# Recognition of a helical face on a SnoaL-like protein

A surface that mixes hydrocarbon with charge poses a double problem: a partner must cover the nonpolar groups while compensating any charges it strips of water. This site on a SnoaL-like domain-containing protein was such a surface, largely helical, with leucines and alanines lying beside aspartates and arginines.

Target sequence: MHFDQREQTALREAGLDTDDLQSASERVGELAADTAADLEAFVADHDTLYSDMDLAHSGDGPAEHAVEYLDTYIHGGDLHGWLRFETWGATVTDGRVLTDETVELTLEGRHGRTRFATTPDAL

Starting nanobody: QLQLVESGGGLVQAGGSMRLSCAASGTIDTYMMGWHRQAPGKQRELVAKITDGGTNYDDSVKGRFTISRDNTKNTVYLQMNSLKVEDTAVYYCAALFLKYLPGLYWGQGTQVTVSS

Co-folded model of the target and the binder:
């Protein structure tokens, strides 16, 4: 069950029965899994991505990354994963597709919410 | 900000018809939309709801009221036929979103008054 006790009370007051609550909880997991699949496909289709992260050795333009993979899983209705570049990696705690050319990933550590794009101009 | 905008209320004679509309701003798919009502001196009660599992109606309105949804507009309608004086109430729209801006949202209500 994705919803806590307070959420369930409010949803029941809005007319959702037990079957509705279970179905809505399952739908949250399905939506998260769909997002995870879209993010994995986005990363898998490109050898190079550009980001808005501030790397110490970045030049005048956006940071450029040689991409290896994104591996995701769903836990408790939430997206999780591991993003790997040629020289480093980060744990992913959330993500969403913004456009055909951009995604946003929430990375553990100092980077936080980070936009990745297929071209520098799409950032 | 996500907002629910109700419209269509007003005064109608008993036996008449009225259609309420409730639109959610944006293009976010809703999991549930529904109508509640609160008559003077009474608690708010569910009138009708629509989910992916179908529609449900309070027994007092079955056969007279029809809920429908346009998913491309995130809009729910309540067609009210054969109206009775006891249908007089403030009607509230409710919507549950699961994907973008998740949460349960309520409209501010629209008055429906049925005169004899």
């Amino acid at each position: 069950m994705h919803f806590d006790q307070r959420e369930q009370t409010a949803l029941r007051e809005a007319g959702l029965d037990t079957d509705d609550l279970q179905s809505a909880s399952e739908r949250v997991g399905e939506l998260a899994a769909d997002t995870a699949a879209d993010l994995e496909a986005f990363v898998a289709d490109h050898d190079t991505l550009y980001s808005d992260m501030d790397l110490a050795h970045s030049g005048d333009g956006p940071a450029e990354h040689a991409v290896e993979y994104l591996d995701t899983y769903i836990h408790g209705g939430d997206l999780h994963g591991w993003l790997r570049f040629e020289t480093w990696g980060a744990t992913v705690t959330d993500g969403r597709v913004l456009t055909d050319e951009t995604v946003e990933l929430t990375l553990e550590g100092r980077h936080g919410r980070t936009r990745f794009a297929t071209t520098p101009d799409a950032l | 900000q996500l907002q629910l905008v109700e419209s269509g209320g007003g005064l109608v004679q008993a036996g008449g018809s009225m259609r309420l509309s409730c639109a959610a701003s944006g293009t976010i798919d809703t999991y549930m939309m529904g109508w509640h009502r609160q008559a003077p001196g009474k608690q708010r009660e569910l009138v009708a709801k629509i989910t992916d599992g179908g529609t449900n109606y309070d027994d007092s309105v079955k056969g007279r009221f029809t809920i429908s949804r346009d998913n491309t507009k995130n809009t729910v309608y309540l067609q009210m036929n054969s109206l009775k004086v006891e249908d007089t109430a403030v009607y509230y729209c409710a919507a549950l979103f699961l994907k973008y801006l998740p949460g349960l949202y309520w409209g501010q209500g629209t008055q429906v008054t049925v005169s004899s």

Residues were numbered sequentially along each chain, not by an antibody convention. Each mutant was compared with the parent sequence, meaning the best design up to that point. All structures and outcomes came from computation, and none from an assay.

## CDR2 and the nonpolar contacts of CDR3

D52→Y replaced a CDR2 aspartate that formed a salt bridge with target R27. As modeled, it appeared to impair binding severely. The mutant could not be placed reliably on the target, perhaps because a bulky, neutral ring could not stand in for the ion pair.

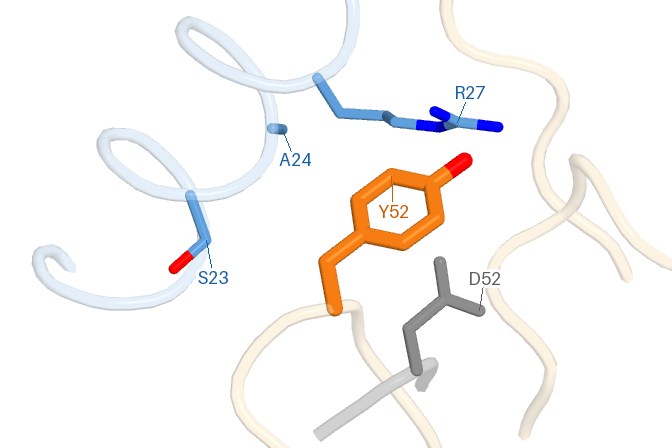
D52→Y beside target S23, A24 and R27, with the old side chain gray, the new one orange and target residues blue. These views use one predicted model apiece and draw its polar contacts as dashes; the text counts only contacts that most of the models share.

G53→L and L98→V changed a CDR2 glycine without steady contacts and a CDR3 leucine lying against target A24, R27 and V28. The complex was predicted to be tighter, and this mutant became the parent sequence. L53 covered target D19, D20 and S23, V98 met target R27, V28 and L31, and binder T51 gained a hydrogen bond to target D20. Broader coverage probably helped, although neither substitution was tested alone.

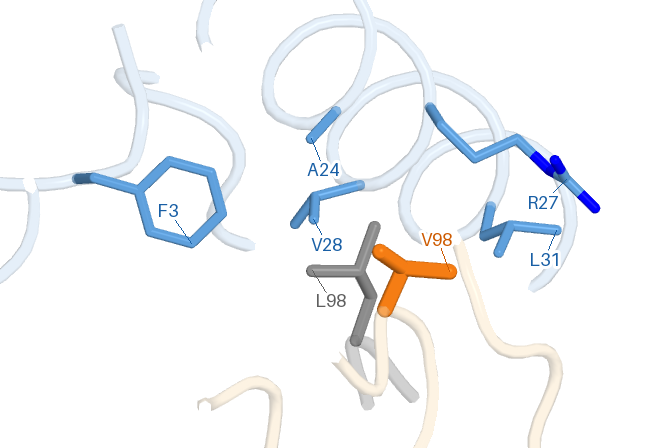
L98→V among target F3, A24, R27, V28 and L31.

K49→L and D52→Q removed the salt-bridge partners of target D20 and R27, while L53→Y altered the new CDR2 contact and L104→M changed a leucine resting on target A10, L11 and A14. Predicted affinity was far lower. No dependable pose emerged, and the loss of both charges was a plausible cause.

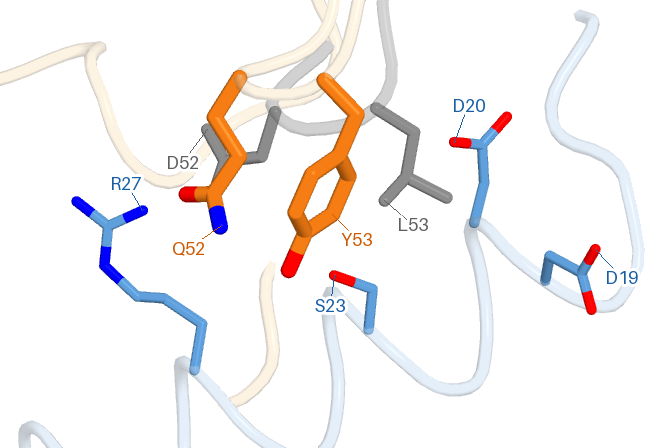
L53→Y and D52→Q superimposed on the parent pose, near target D19, D20, S23 and R27.

N56→K put a charge at a CDR2 position with no steady partner. For computed binding it was about neutral, and it was not retained. The lysine only grazed target G15, presumably too lightly to matter.

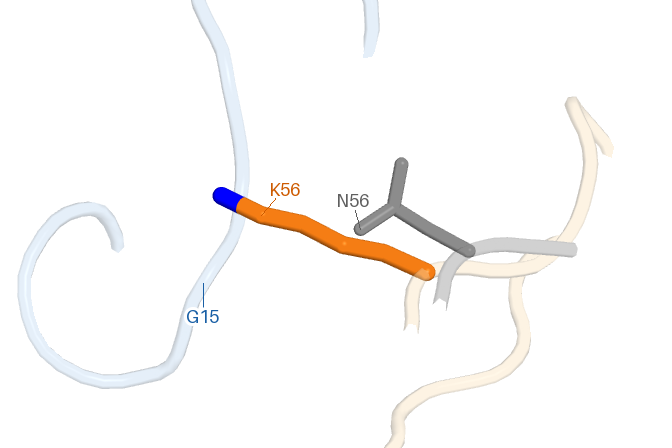
N56→K near target G15.

V98→L and L104→V exchanged the side chains facing target R27, V28 and L31 and target A10, L11 and A14, respectively. The prediction was a worse binder. L98 no longer met target L31, and V104 lost target A10, suggesting that shape mattered even when composition was unchanged.

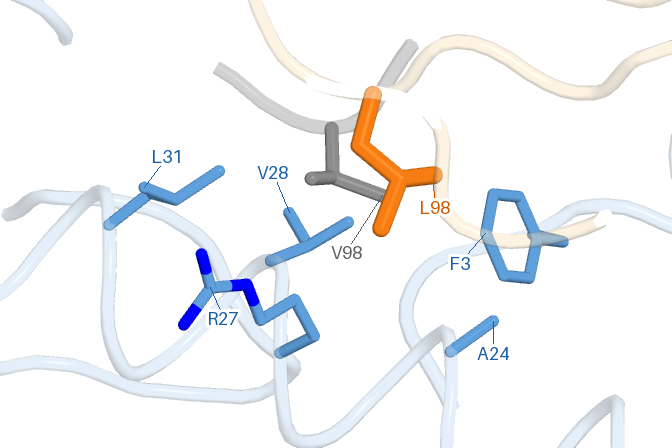
V98→L among target A24, R27, V28 and L31.

## CDR1 and the span of CDR3

Y31→Q and V98→Q placed amides at two packing positions. The CDR1 tyrosine had covered target L16, D20, S23 and A24 and hydrogen-bonded to that aspartate, while the valine had lain around target V28. Modeled binding appeared greatly impaired. Q31 touched only target A24 and R27, and Q98 traded its packing for a hydrogen bond to the target A24 backbone, probably poor compensation for the lost burial.

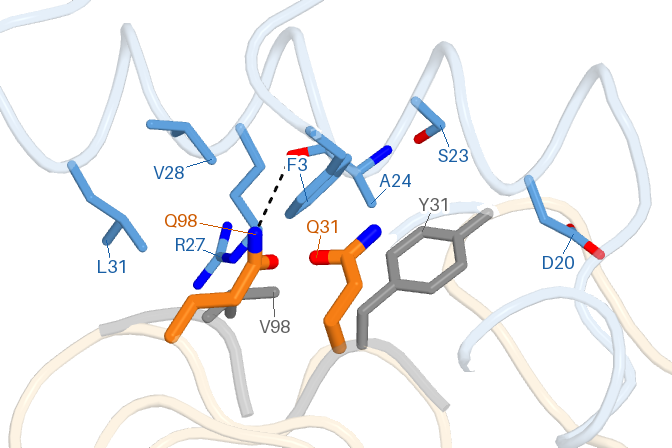
Y31→Q and V98→Q with target D20, S23, A24, R27 and V28.

L53→G, V98→G and L104→S cut back side chains lying against target D20, V28 and L11, respectively, while F97→L changed a residue without steady contacts. The complex was predicted to be far weaker. Its geometry was uncertain, plausibly because so much nonpolar surface had gone.

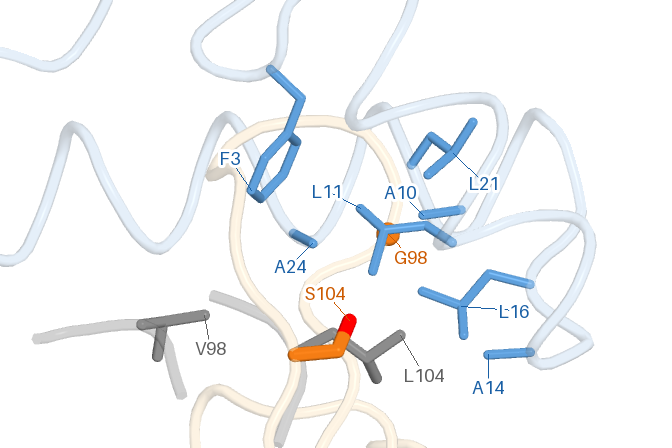
L104→S and V98→G superimposed on the parent pose, near target A10, L11, A14 and A24.

L101→D replaced a CDR3 leucine that had no persistent contact with the target. Computed affinity was higher, and the substitution entered the parent sequence. D101 merely brushed target R96, so direct contact explained little, though attraction between opposite charges may have contributed.

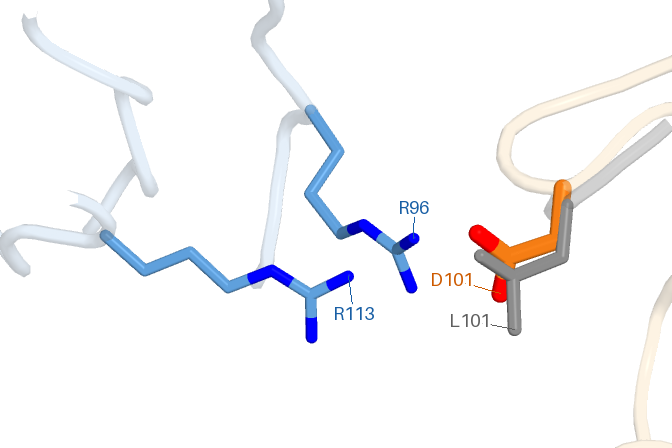
L101→D with target R96 and R113.

D29→S removed a CDR1 aspartate that paired with target R27 and leaned on target L31. For predicted binding it was strongly detrimental, and no reliable pose remained. Together with the result at binder position 52, this suggested that target R27 needed both of its acidic partners.

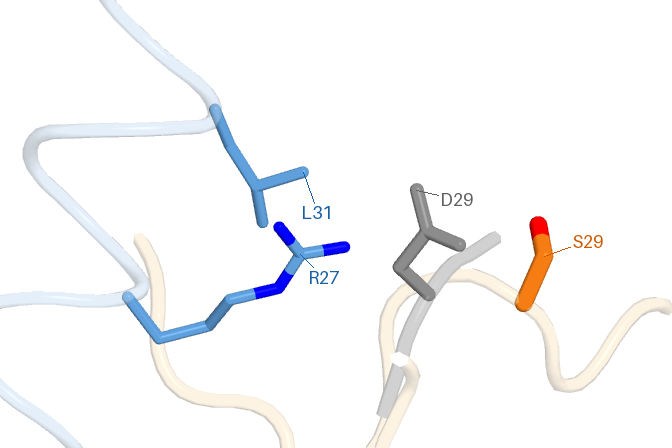
D29→S beside target R27 and L31.

L96→I moved the branch point of a CDR3 side chain touching target F3 and L11. The model gave a much worse binder. Isoleucine kept target L11 but exchanged target F3 for L16. Branching nearer the backbone may have spoiled the fit, although the contacts hardly explained so large an effect.

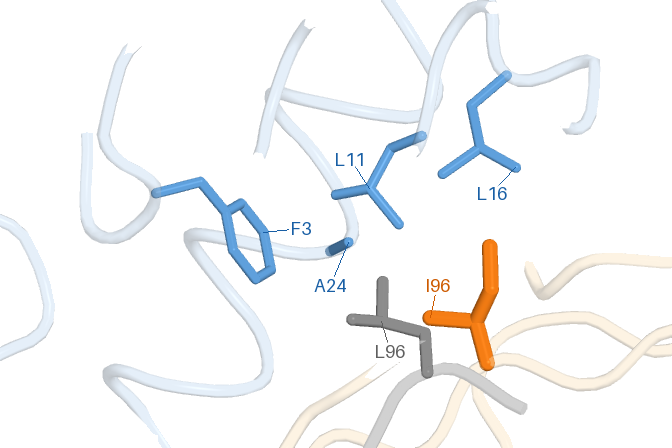
L96→I among target F3, L11, L16 and A24.

Y31→W and L53→F enlarged residues covering target D20 and S23, while L96→K and L104→H made the partners of target L11 polar. In the model, binding appeared badly impaired. No pose was trustworthy, but crowding or a lysine charge forced against hydrocarbon could have been responsible.

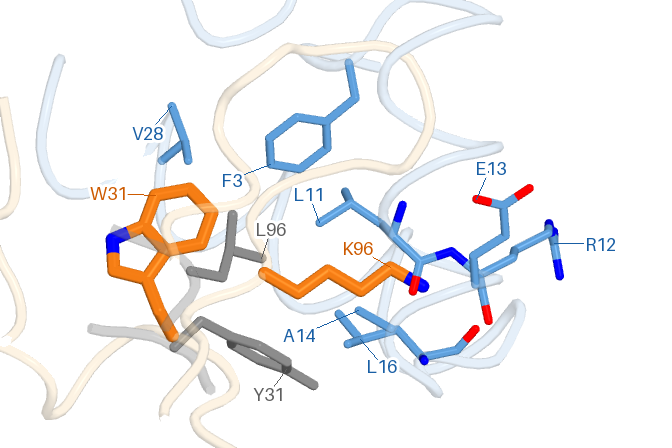
Y31→W and L96→K superimposed on the parent pose, near target F3, L11, A14 and L16.

Y31→D and L104→T altered the contacts with target D20 and L11. With them came Y100→Q, at a residue lying on target R96, and P102→G, at one touching target H2 and V28. The complex was expected to be far less tight, and its arrangement was unresolved. Lost packing and repulsion between binder D31 and target D20 were both possible causes.

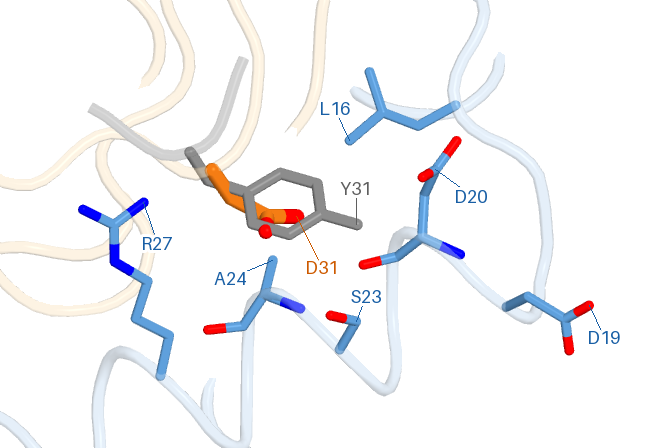
Y31→D superimposed on the parent pose, near target L16, D20, S23 and A24.

## The target's strands and polar helical surface

T30→I changed a residue whose backbone hydrogen-bonded to target R27, and P102→R replaced the proline against target H2 and V28. The same mutant carried N56→K and F97→D, both at positions without steady contacts. Its predicted affinity was higher, and all four substitutions were carried forward. R102 kept target V28 while adding a salt bridge to target D78, on a strand, and a hydrogen bond to the target G77 backbone. I30 and K56 made only glancing contacts, and D97 made no steady one. The arginine was thus the likeliest contributor, though its effect was not isolated.

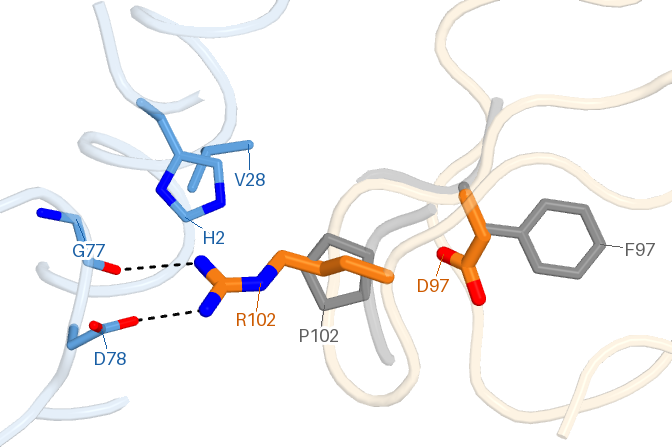
P102→R and F97→D with target H2, V28, G77 and D78.

M32→Q and L53→N replaced nonpolar side chains, the first on target L16 and the second on target D19, D20 and S23. For modeled binding, the pair was detrimental. Q32 kept its contact and hydrogen-bonded to the target A14 backbone, while N53 bonded to target D20 and S23. These bonds may not have repaid the cost of desolvating the amides and losing the leucine's packing.

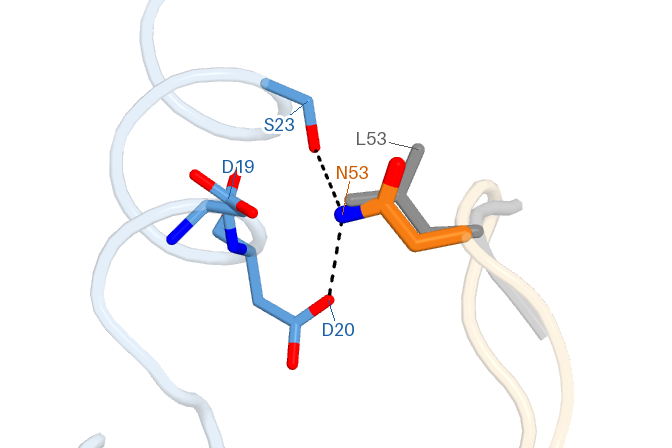
L53→N beside target D19, D20 and S23.

Y31→L removed the phenol that hydrogen-bonded to target D20 and S23, and K56→S shortened the lysine skimming target G15. The result was a poorer predicted binder. The new leucine reached only target A24 and R27, S56 had no steady partner, and binder T51 and D52 lost their polar bonds to the target. Because position 56 had earlier mattered little, the missing tyrosine was the more probable cause.

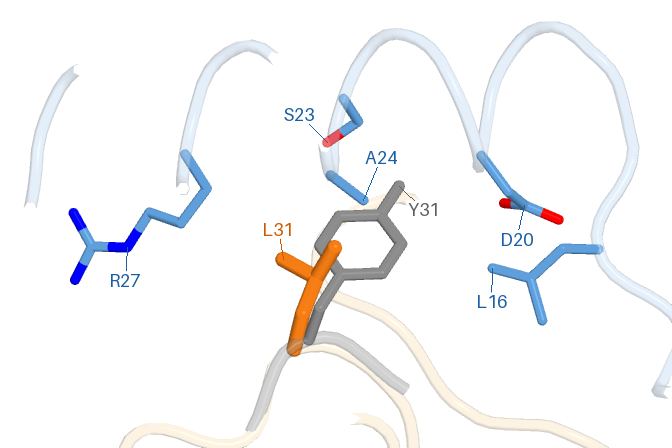
Y31→L with target L16, D20, S23, A24 and R27.

K99→S and D101→Q neutralized a lysine that scarcely met target L31 and an aspartate that, in this parent sequence, formed a salt bridge with target R96. Modeled binding appeared to suffer greatly. S99 remained marginal, Q101 had no steady contact, and binder Y100 and R102 lost hydrogen bonds to the target backbone at V97 and G77. The ion pair may have held this stretch of CDR3 in place.

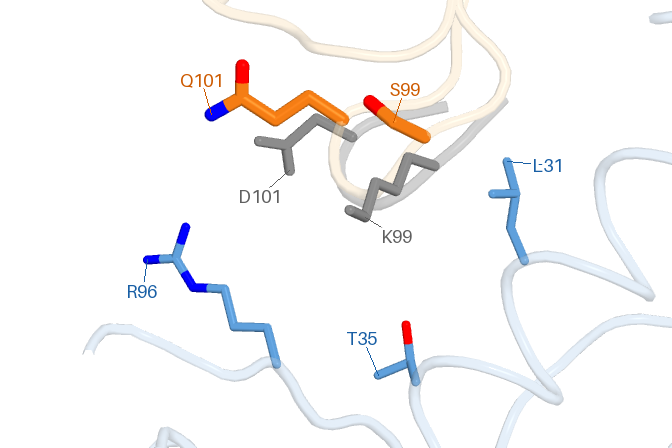
D101→Q and K99→S with target L31, T35 and R96.

D29→L removed a charged partner of target R27, L53→H and L104→K replaced leucines on target D20 and L11, and K56→F changed the residue near target G15. The complex was predicted to be much weaker, with no credible pose. Putting hydrocarbon beside a charge, and a charge beside hydrocarbon, probably mismatched both kinds of surface.

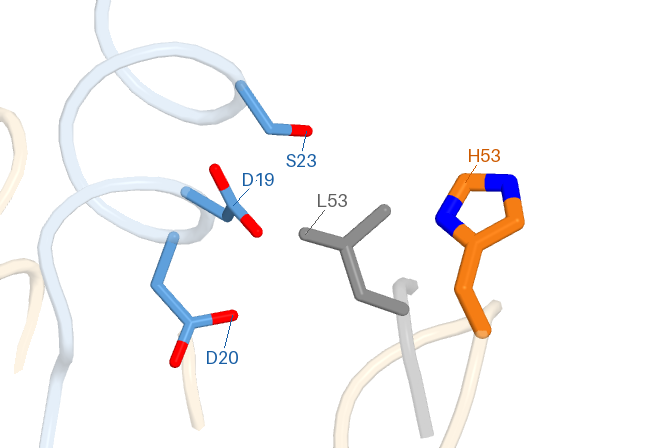
L53→H superimposed on the parent pose, near target D19, D20 and S23.

## The interface as a whole

The best design carried T30→I, G53→L, N56→K, F97→D, L98→V, L101→D and P102→R. It had a confidently modeled interface and was predicted to bind far better than the starting nanobody.

Final sequence: QLQLVESGGGLVQAGGSMRLSCAASGTIDIYMMGWHRQAPGKQRELVAKITDLGTKYDDSVKGRFTISRDNTKNTVYLQMNSLKVEDTAVYYCAALDVKYDRGLYWGQGTQVTVSS

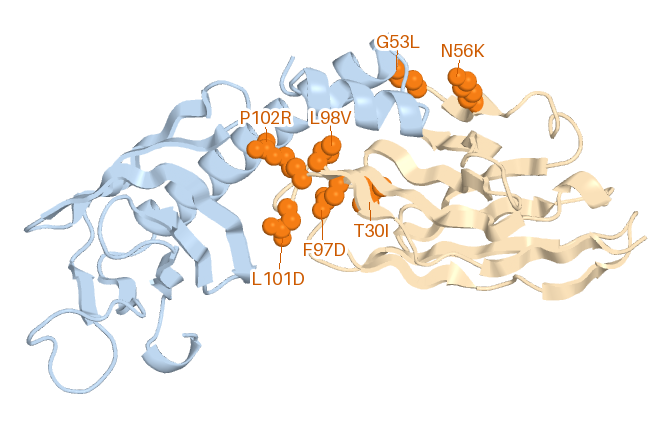
The final complex, with the target pale blue, the binder pale orange and side chains that differ from the start as orange spheres.

The predictions favored nonpolar packing on the helices, bordered by complementary charges. Binder L96 and L104 covered target L11, V98 met target V28, M32 lay on target L16, and L53 covered target D19, D20 and S23. At binder position 31, tyrosine supplied both a broad ring and hydrogen bonds. The preferred charges were aspartates at 29 and 52 for target R27, aspartate at 101 for target R96, lysine at 49 for target D20, and arginine at 102 for target D78. Single substitutions supported the choices at binder positions 29, 52, 96 and 101, whereas the rest were inferred from combined changes.

The models disfavored neutralizing these salt bridges, replacing binder Y31, and making the aliphatic contacts polar, even where new hydrogen bonds formed. At binder position 96 they favored leucine specifically, since even its isomer was predicted to bind far less well.